The starting design was a 114-residue nanobody directed at a DUF306 domain-containing protein. Residues are numbered sequentially along each chain, not by an antibody scheme.

Target sequence: MKTIIFVMLFSVSALTACNMRKHDQSAQKLTGQWELNYITGPRIAFNGLYPNAKPIINFKENPEEINGNTSCNGFSCKLTIDGNKMTIAEPGPMTMRYCEGGGEKVFLDMLKKVNAYEVKENTLTMLQGDLPLMRFTKK

Starting nanobody sequence: QVQLQESGGGLVQAGGSLRLSCAASGSLGSINDMGWYRQAPGKQREFVAISWDDSTYYAGSVKGRFTISRDNAKNTVYLQMNSLEPEDTAVYYCNVRDDYGKYWGQGTQVTVSA

Modelled complex:
Amino acid sequence: MKTIIFVMLFSVSALTACNMRKHDQSAQKLTGQWELNYITGPRIAFNGLYPNAKPIINFKENPEEINGNTSCNGFSCKLTIDGNKMTIAEPGPMTMRYCEGGGEKVFLDMLKKVNAYEVKENTLTMLQGDLPLMRFTKK
Amino acid sequence: QVQLQESGGGLVQAGGSLRLSCAASGSLGSINDMGWYRQAPGKQREFVAISWDDSTYYAGSVKGRFTISRDNAKNTVYLQMNSLEPEDTAVYYCNVRDDYGKYWGQGTQVTVSA
């Protein structure tokens, strides 16, 4: 009961401070787990790159780091966010399983190119300038 | 197996308009995205516009002047190009991506004279 009342109060506030809330809410909306469902660049289509497990990224509140799975190995990267700008550093420690198909390399290579993001409902899009590179759905 | 038929290129004066079309046919899966890239002489191929799901994205240099649209029943993507500038001169390539692969058209020349 108390949680429902709290949620309703926040939704009213969002309508009156659109510009400020857009900036804050963009970063807050990242929190959670995201599953990849689109990646640009390679000739091999998405289902060919990721026939079984799909890459996953986790964001904590006020994140300075992301972690997840490349579809094959676990990974973590340092993260810098400034407004809609996003920079993802080279991966830190990873598990070292051998992975067929190249999906892991494609995913990690695309993370390096990301310099911006947008969140729209349950969709996270990572971009290089104006070009969408990857799209994720919130889990 | 998949064929892309581009059309609508040509010569136009600055300030003019052109509409490019690209029809995809053959053994297509579900189309994920359709888009346009261009390559000017001596330059690398660059992103122009892409349409996927309910979203469209444009290069900054064409925003407000170009409009991408799709006819899903005909598996066709269009690029309406308005307020053309000499710097828009390039070969324009259609790109289509489905469940099975990524396909490129042979390109159509757009030439904008001063």

CDR2 of the binder lay against a group of target strands. I50 packed on target P132, W52 on Y38, P132 and R135, and Y57 on T125 and P132, while D53 formed a salt bridge with R135. In the framework, F47 rested on target D130 and L131, and D130 also accepted a hydrogen bond from the G60 backbone and paired with K63. In CDR3, R97 and K102 hydrogen-bonded to the target backbone at I39 and G41, respectively, and K102 lay against R43.

All structures and binding changes described here were computed from modelled interfaces, and none was measured. Each design was built on, and compared with, the best one so far, called the reference.

The D98N variant was predicted to bind more weakly than the reference. D98, in CDR3, had only grazed target A45, and the amide version could not be placed on the target with confidence. The substitution removed a negative charge while keeping the side chain's size, but so slight a contact did not explain the loss.

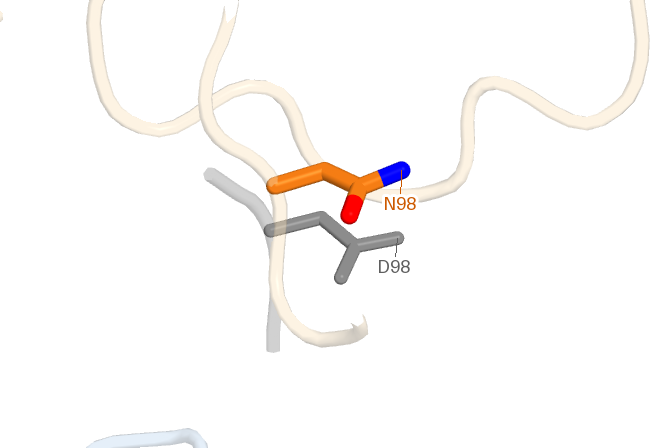
D98N is shown with the old side chain in gray and the new one in orange, with no target residue (blue in these close-ups) near enough to be drawn. Dashes in these pictures mark polar contacts in a single prediction; the text goes by what most predictions agree on, which may be fewer bonds.

Once Y58F was introduced, the predicted interaction remained about the same. This CDR2 residue brushed target D130 with or without its hydroxyl, which suggested that the group contributed little. The reference was kept.

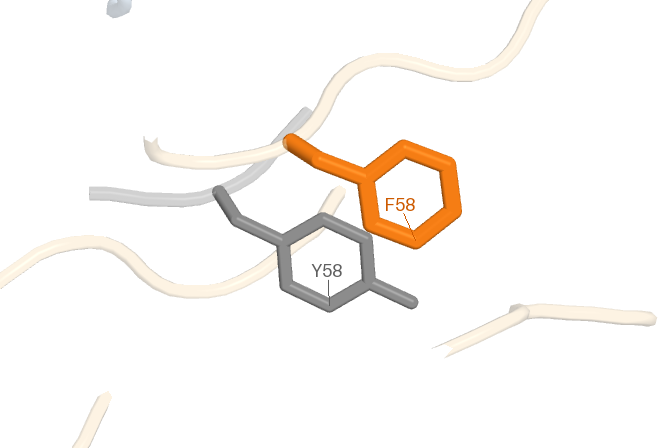
Y58F is shown in close-up, with no target residue near enough to be drawn.

Y57V was predicted to be strongly affinity-reducing. The CDR2 tyrosine had packed on target T125 and P132, and no reliable pose was found with valine. A short, branched side chain probably could not cover the strand surface reached by the aromatic ring.

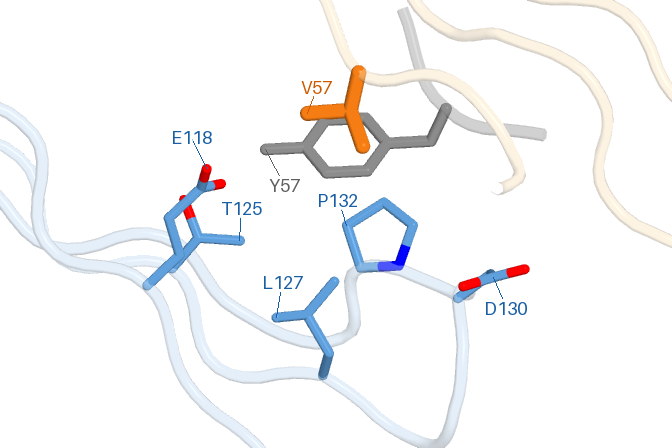
Y57V is shown with target E118, T125, L127, D130 and P132.

With W52E, Y58R and Y100L together, predicted binding worsened greatly. Binder W52 had packed on target Y38, P132 and R135, whereas Y58 only skimmed D130 and Y100, in CDR3, had no stable contact. The variant gave no dependable pose. Replacing a well-packed ring with a carboxylate was a plausible cause, although the substitutions were not separated.

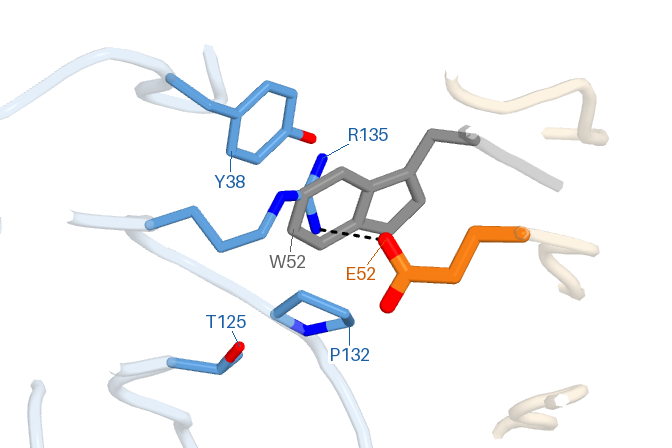
W52E is shown with target Y38, T125, P132 and R135.

The D98Y variant was predicted to bind far more strongly than the reference. Tyrosine touched target A45 as lightly as aspartate had, and the gains appeared elsewhere: binder N32 packed on A45, S55 hydrogen-bonded to R135, and R97 to the backbone of P42. The effect therefore seemed indirect, perhaps through the way CDR3 settled. This design became the reference.

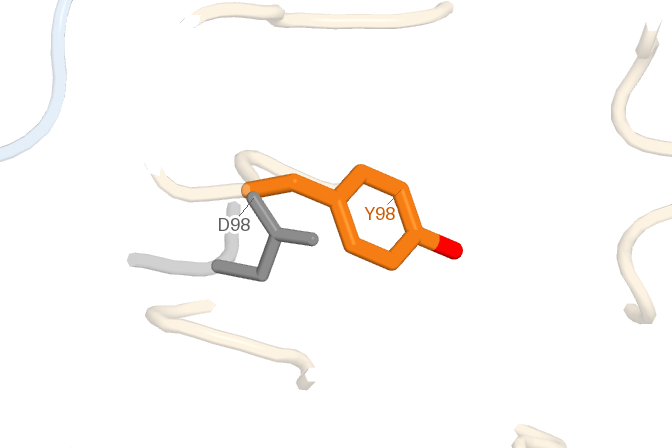
D98Y is shown in close-up, with no target residue near enough to be drawn.

Once R97Q was introduced, the predicted interaction weakened sharply. The arginine had hydrogen-bonded to the target backbone at I39, P42 and I44 and packed on A45. Glutamine instead packed on Y38, and the pose shifted. Binder W52, S55 and Y57 gained contacts with target T125, K120 and E118, respectively, but N32 lost Y38 and A45, and F47 lost its packing on D130. This reference apparently relied on a long side chain able to donate hydrogen bonds to the loop's carbonyls.

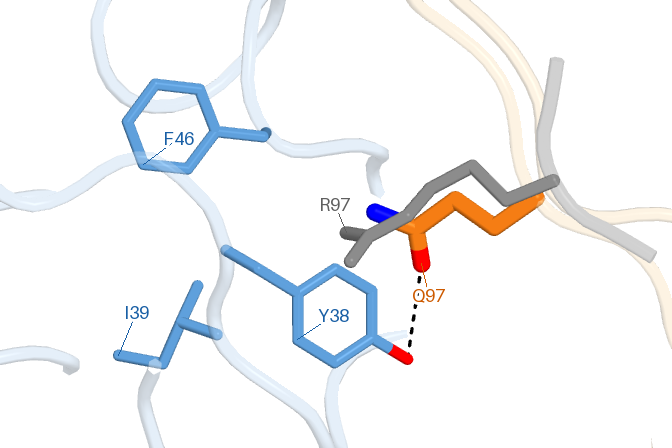
R97Q is shown with target Y38, I39 and F46, with the old binder laid onto the new pose.

The combination of R97Q and D99G was predicted to be strongly affinity-reducing. Besides the arginine's bonds to the target loop, the reference had a main-chain hydrogen bond between binder D99 and target A45. The variant could not be positioned reliably. Glycine may have loosened CDR3, but R97Q alone had already produced a large loss.

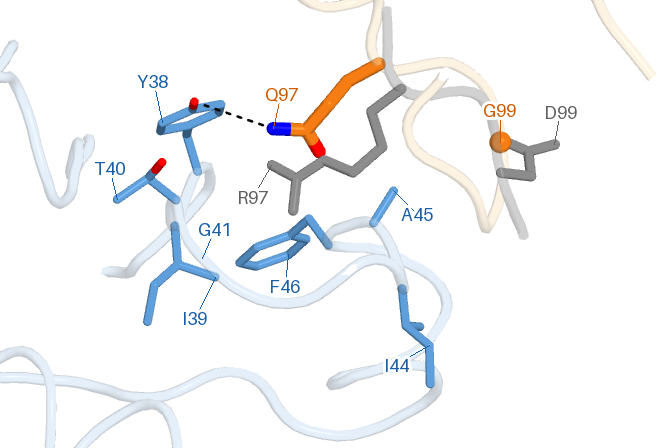
R97Q and D99G are shown with target Y38, I39, T40, G41, I44, A45 and F46.

With D33V and W52F, predicted binding improved. In CDR1, valine packed on target Y38, which aspartate had hardly reached, and a nonpolar group plausibly suited that ring better. F52 kept Y38, P132 and R135 but gave up the tryptophan's packing on T40, L133 and M134 and its backbone hydrogen bond to R135.

The pose shifted, with binder Y57 gaining a hydrogen bond to target E118 and packing on L127, and K63 pairing with D130. Binder N32 lost its contacts with Y38 and A45, and D53 its packing on Y38. Both substitutions were carried into the new reference, with their separate contributions unresolved.

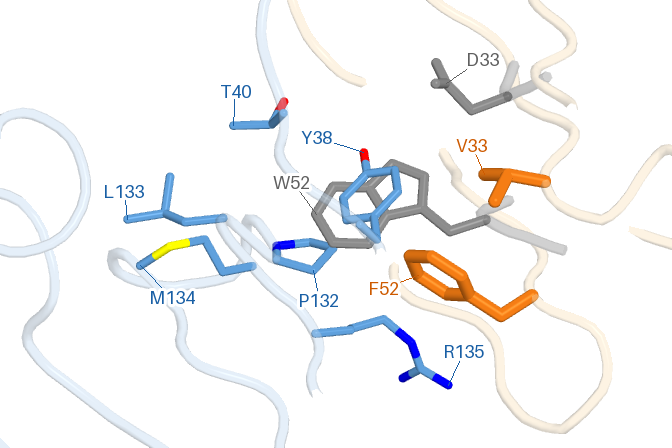
W52F and D33V are shown with target Y38, T40, P132, L133, M134 and R135.

The variant carrying G29S, R97Q and Y98D was predicted to bind more strongly than the reference. Position 29, in CDR1, had no lasting target contact before or after. R97 had packed on target Y38, which Q97 only brushed. Y98 had lacked a stable contact, and the restored D98 grazed A45. Binder Y100 lost its packing on target N47.

These contacts did not account for the gain. However, R97 had already left the target loop's backbone in the shifted pose, which may explain why its replacement was now tolerated. This design became the reference.

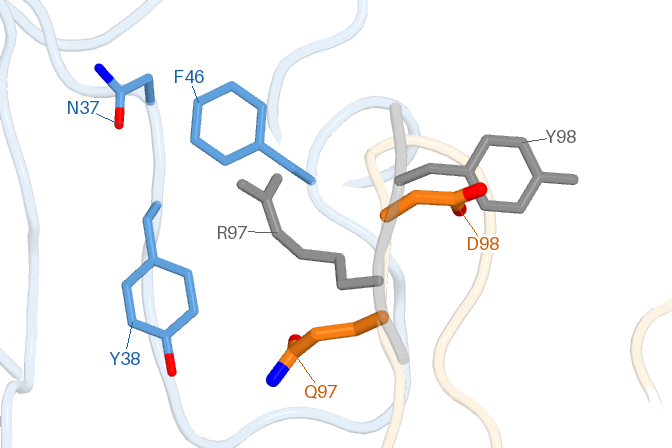
R97Q and Y98D are shown with target N37, Y38 and F46.

Once F52W was introduced, the predicted interaction weakened greatly. Both rings packed on target Y38, P132 and R135, but their neighbours rearranged. Binder D54 and S55 lost their salt bridge and hydrogen bond to R135, while D53 paired with it instead and Q97 gained a hydrogen bond and packing with Y38. In this background, the larger ring appeared to disturb the way CDR2 held R135.

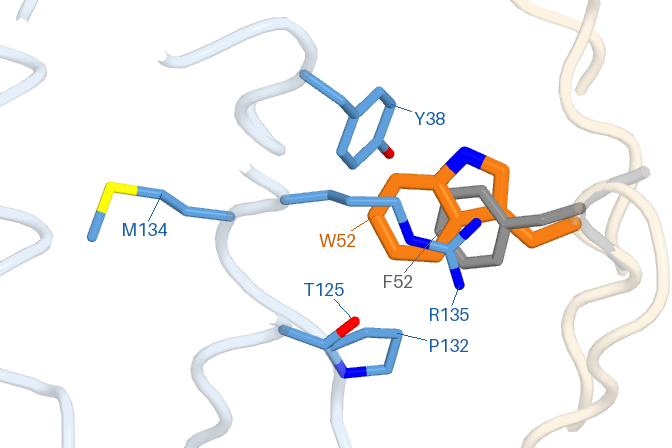
F52W is shown with target Y38, T125, P132, M134 and R135.

F52A with Y58Q was predicted to be strongly affinity-reducing. Alanine retained contact with target R135 but no longer reached Y38 or P132, and position 58 still only skimmed D130. Binder D54 and S55 again released R135 as D53 engaged it, and Y100 packed on target N47. The lost aromatic packing was the likelier cause, although F52A was not tested alone.

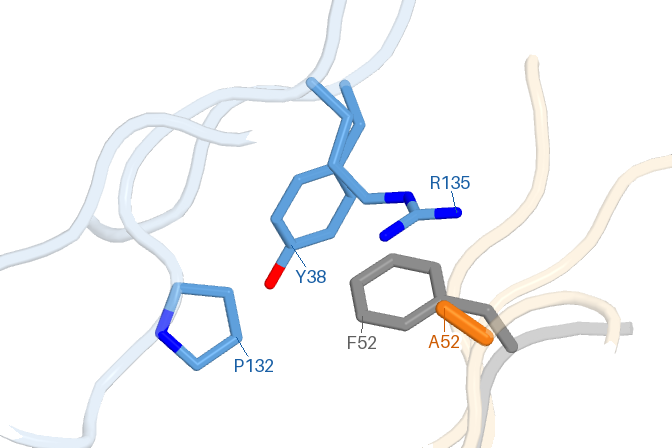
F52A is shown with target Y38, P132 and R135.

With S55Y, D99E and Y100P, predicted binding worsened markedly. Y55 packed on target K120 and R135 in place of the serine's hydrogen bond to R135, and binder D54 lost its salt bridge to that arginine. E99 kept the main-chain bond to target N47 and exchanged packing there for a salt bridge with target K54. P100, like the tyrosine, grazed A45 and N47. Crowding near R135 or a proline constraint on CDR3 could each have contributed.

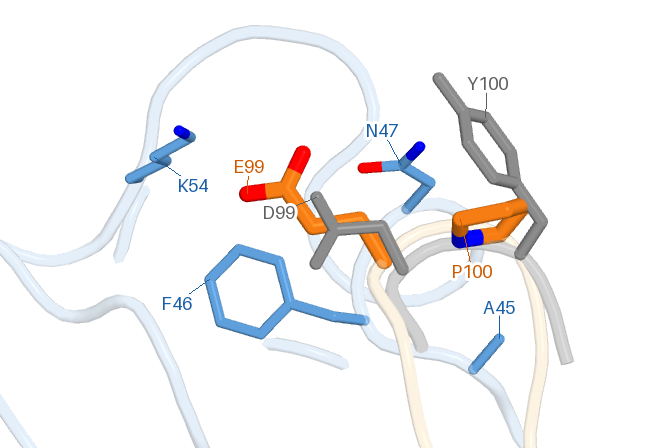
D99E and Y100P are shown with target A45, F46, N47 and K54.

The variant carrying Q97G and D99E was predicted to bind on par with the reference. Glycine gave up a marginal contact with target Y38, while E99 preserved both the main-chain bond and the packing with N47. The side chain at position 97 thus seemed dispensable in this pose, and D99E looked less likely to have caused the preceding loss. The reference was retained.

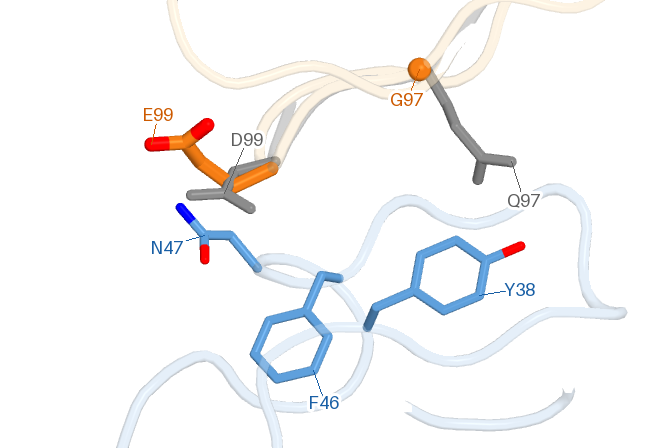
D99E and Q97G are shown with target Y38, F46 and N47.

Once I50Y, Y57N and D99S were introduced, the predicted interaction weakened sharply. Binder I50 had packed on target P132, and D99 had engaged N47. Y57 had hydrogen-bonded to E118, T125 and R135 while packing on E118, T125, L127 and P132. No trustworthy pose remained. Asparagine probably lacked the reach and flat surface to replace the tyrosine, though the other substitutions may also have mattered.

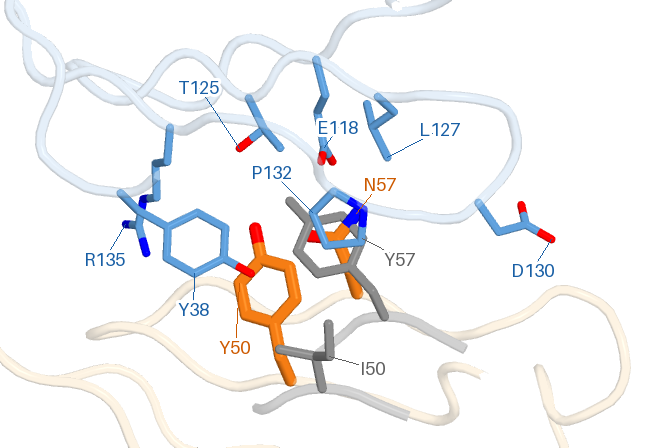
Y57N and I50Y are shown with target Y38, E118, T125, L127, D130, P132 and R135.

The combination of I50Q, Y57W and D99W was predicted to be strongly affinity-reducing. It altered the same contacts with target P132, the strand surface and N47, and again left the pose uncertain. Tryptophan at position 57 was aromatic but bulkier and without the hydroxyl, and glutamine placed a polar group at the former P132 contact. No single substitution could be held responsible.

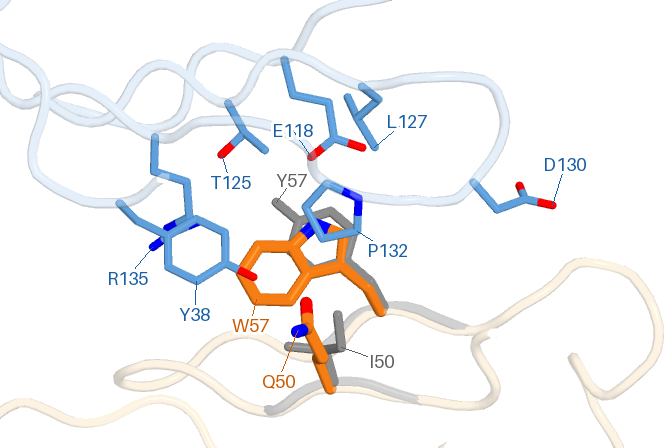
Y57W and I50Q are shown with target Y38, E118, T125, L127, D130, P132 and R135, with the variant laid onto the earlier design's pose.

With S55G, predicted binding held about level. The serine's hydrogen bond to target R135 disappeared, and binder D54 gained one to T123. The lost bond was presumably either minor or offset by the new one, and the reference was kept.

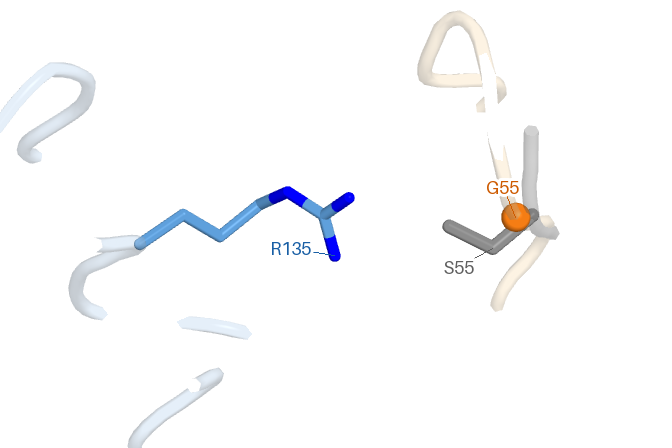
S55G is shown with target R135.

The best design overall differed from the start by G29S, D33V, W52F and R97Q, with position 98 back at aspartate. It had a confidently modelled interface and was predicted to bind far better than the starting nanobody.

Final nanobody sequence: QVQLQESGGGLVQAGGSLRLSCAASGSLSSINVMGWYRQAPGKQREFVAISFDDSTYYAGSVKGRFTISRDNAKNTVYLQMNSLEPEDTAVYYCNVQDDYGKYWGQGTQVTVSA

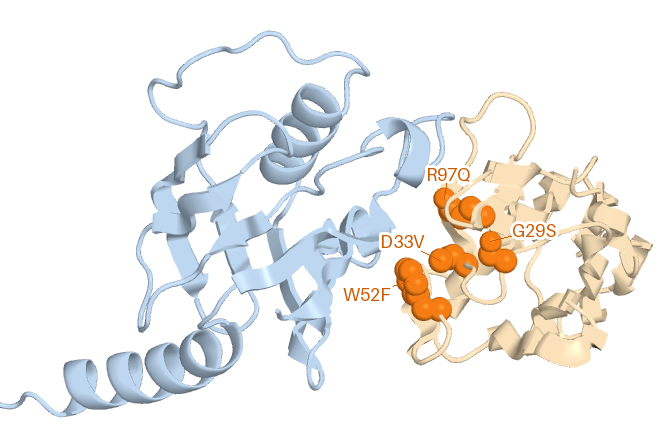
The final complex is shown with the target in pale blue, the binder in pale orange and the side chains that differ from the start as orange spheres.

The predictions favored a binder that covered the target's strand surface with closely fitted ring and aliphatic side chains. Tyrosine at binder position 57 combined packing around target T125, L127 and P132 with hydrogen bonds to E118, T125 and R135, and every design that replaced it fared far worse. Position 52 called for a medium-sized aromatic ring against target Y38, P132 and R135, with phenylalanine preferred to tryptophan in the final background. Nonpolar V33 and I50 completed the packing on Y38 and P132, although neither was varied alone.

Around this core, the models favored an acidic binder D54 paired with target R135, and a small residue at position 55, serine or glycine. Framework F47 lay on target D130 and L131, and the G60 backbone bonded to D130. In CDR3, an acidic residue at position 99 met target N47 through its main chain, while K102 bonded to the P42 backbone and packed on R43 and A45.

The predictions argued against replacing Y57, removing or enlarging the ring of F52, and making substitutions that broke the salt bridge from binder D54 to target R135. Preferences at positions 97 and 98 depended on the rest of the design, so results there would need reassessing whenever the pose changed.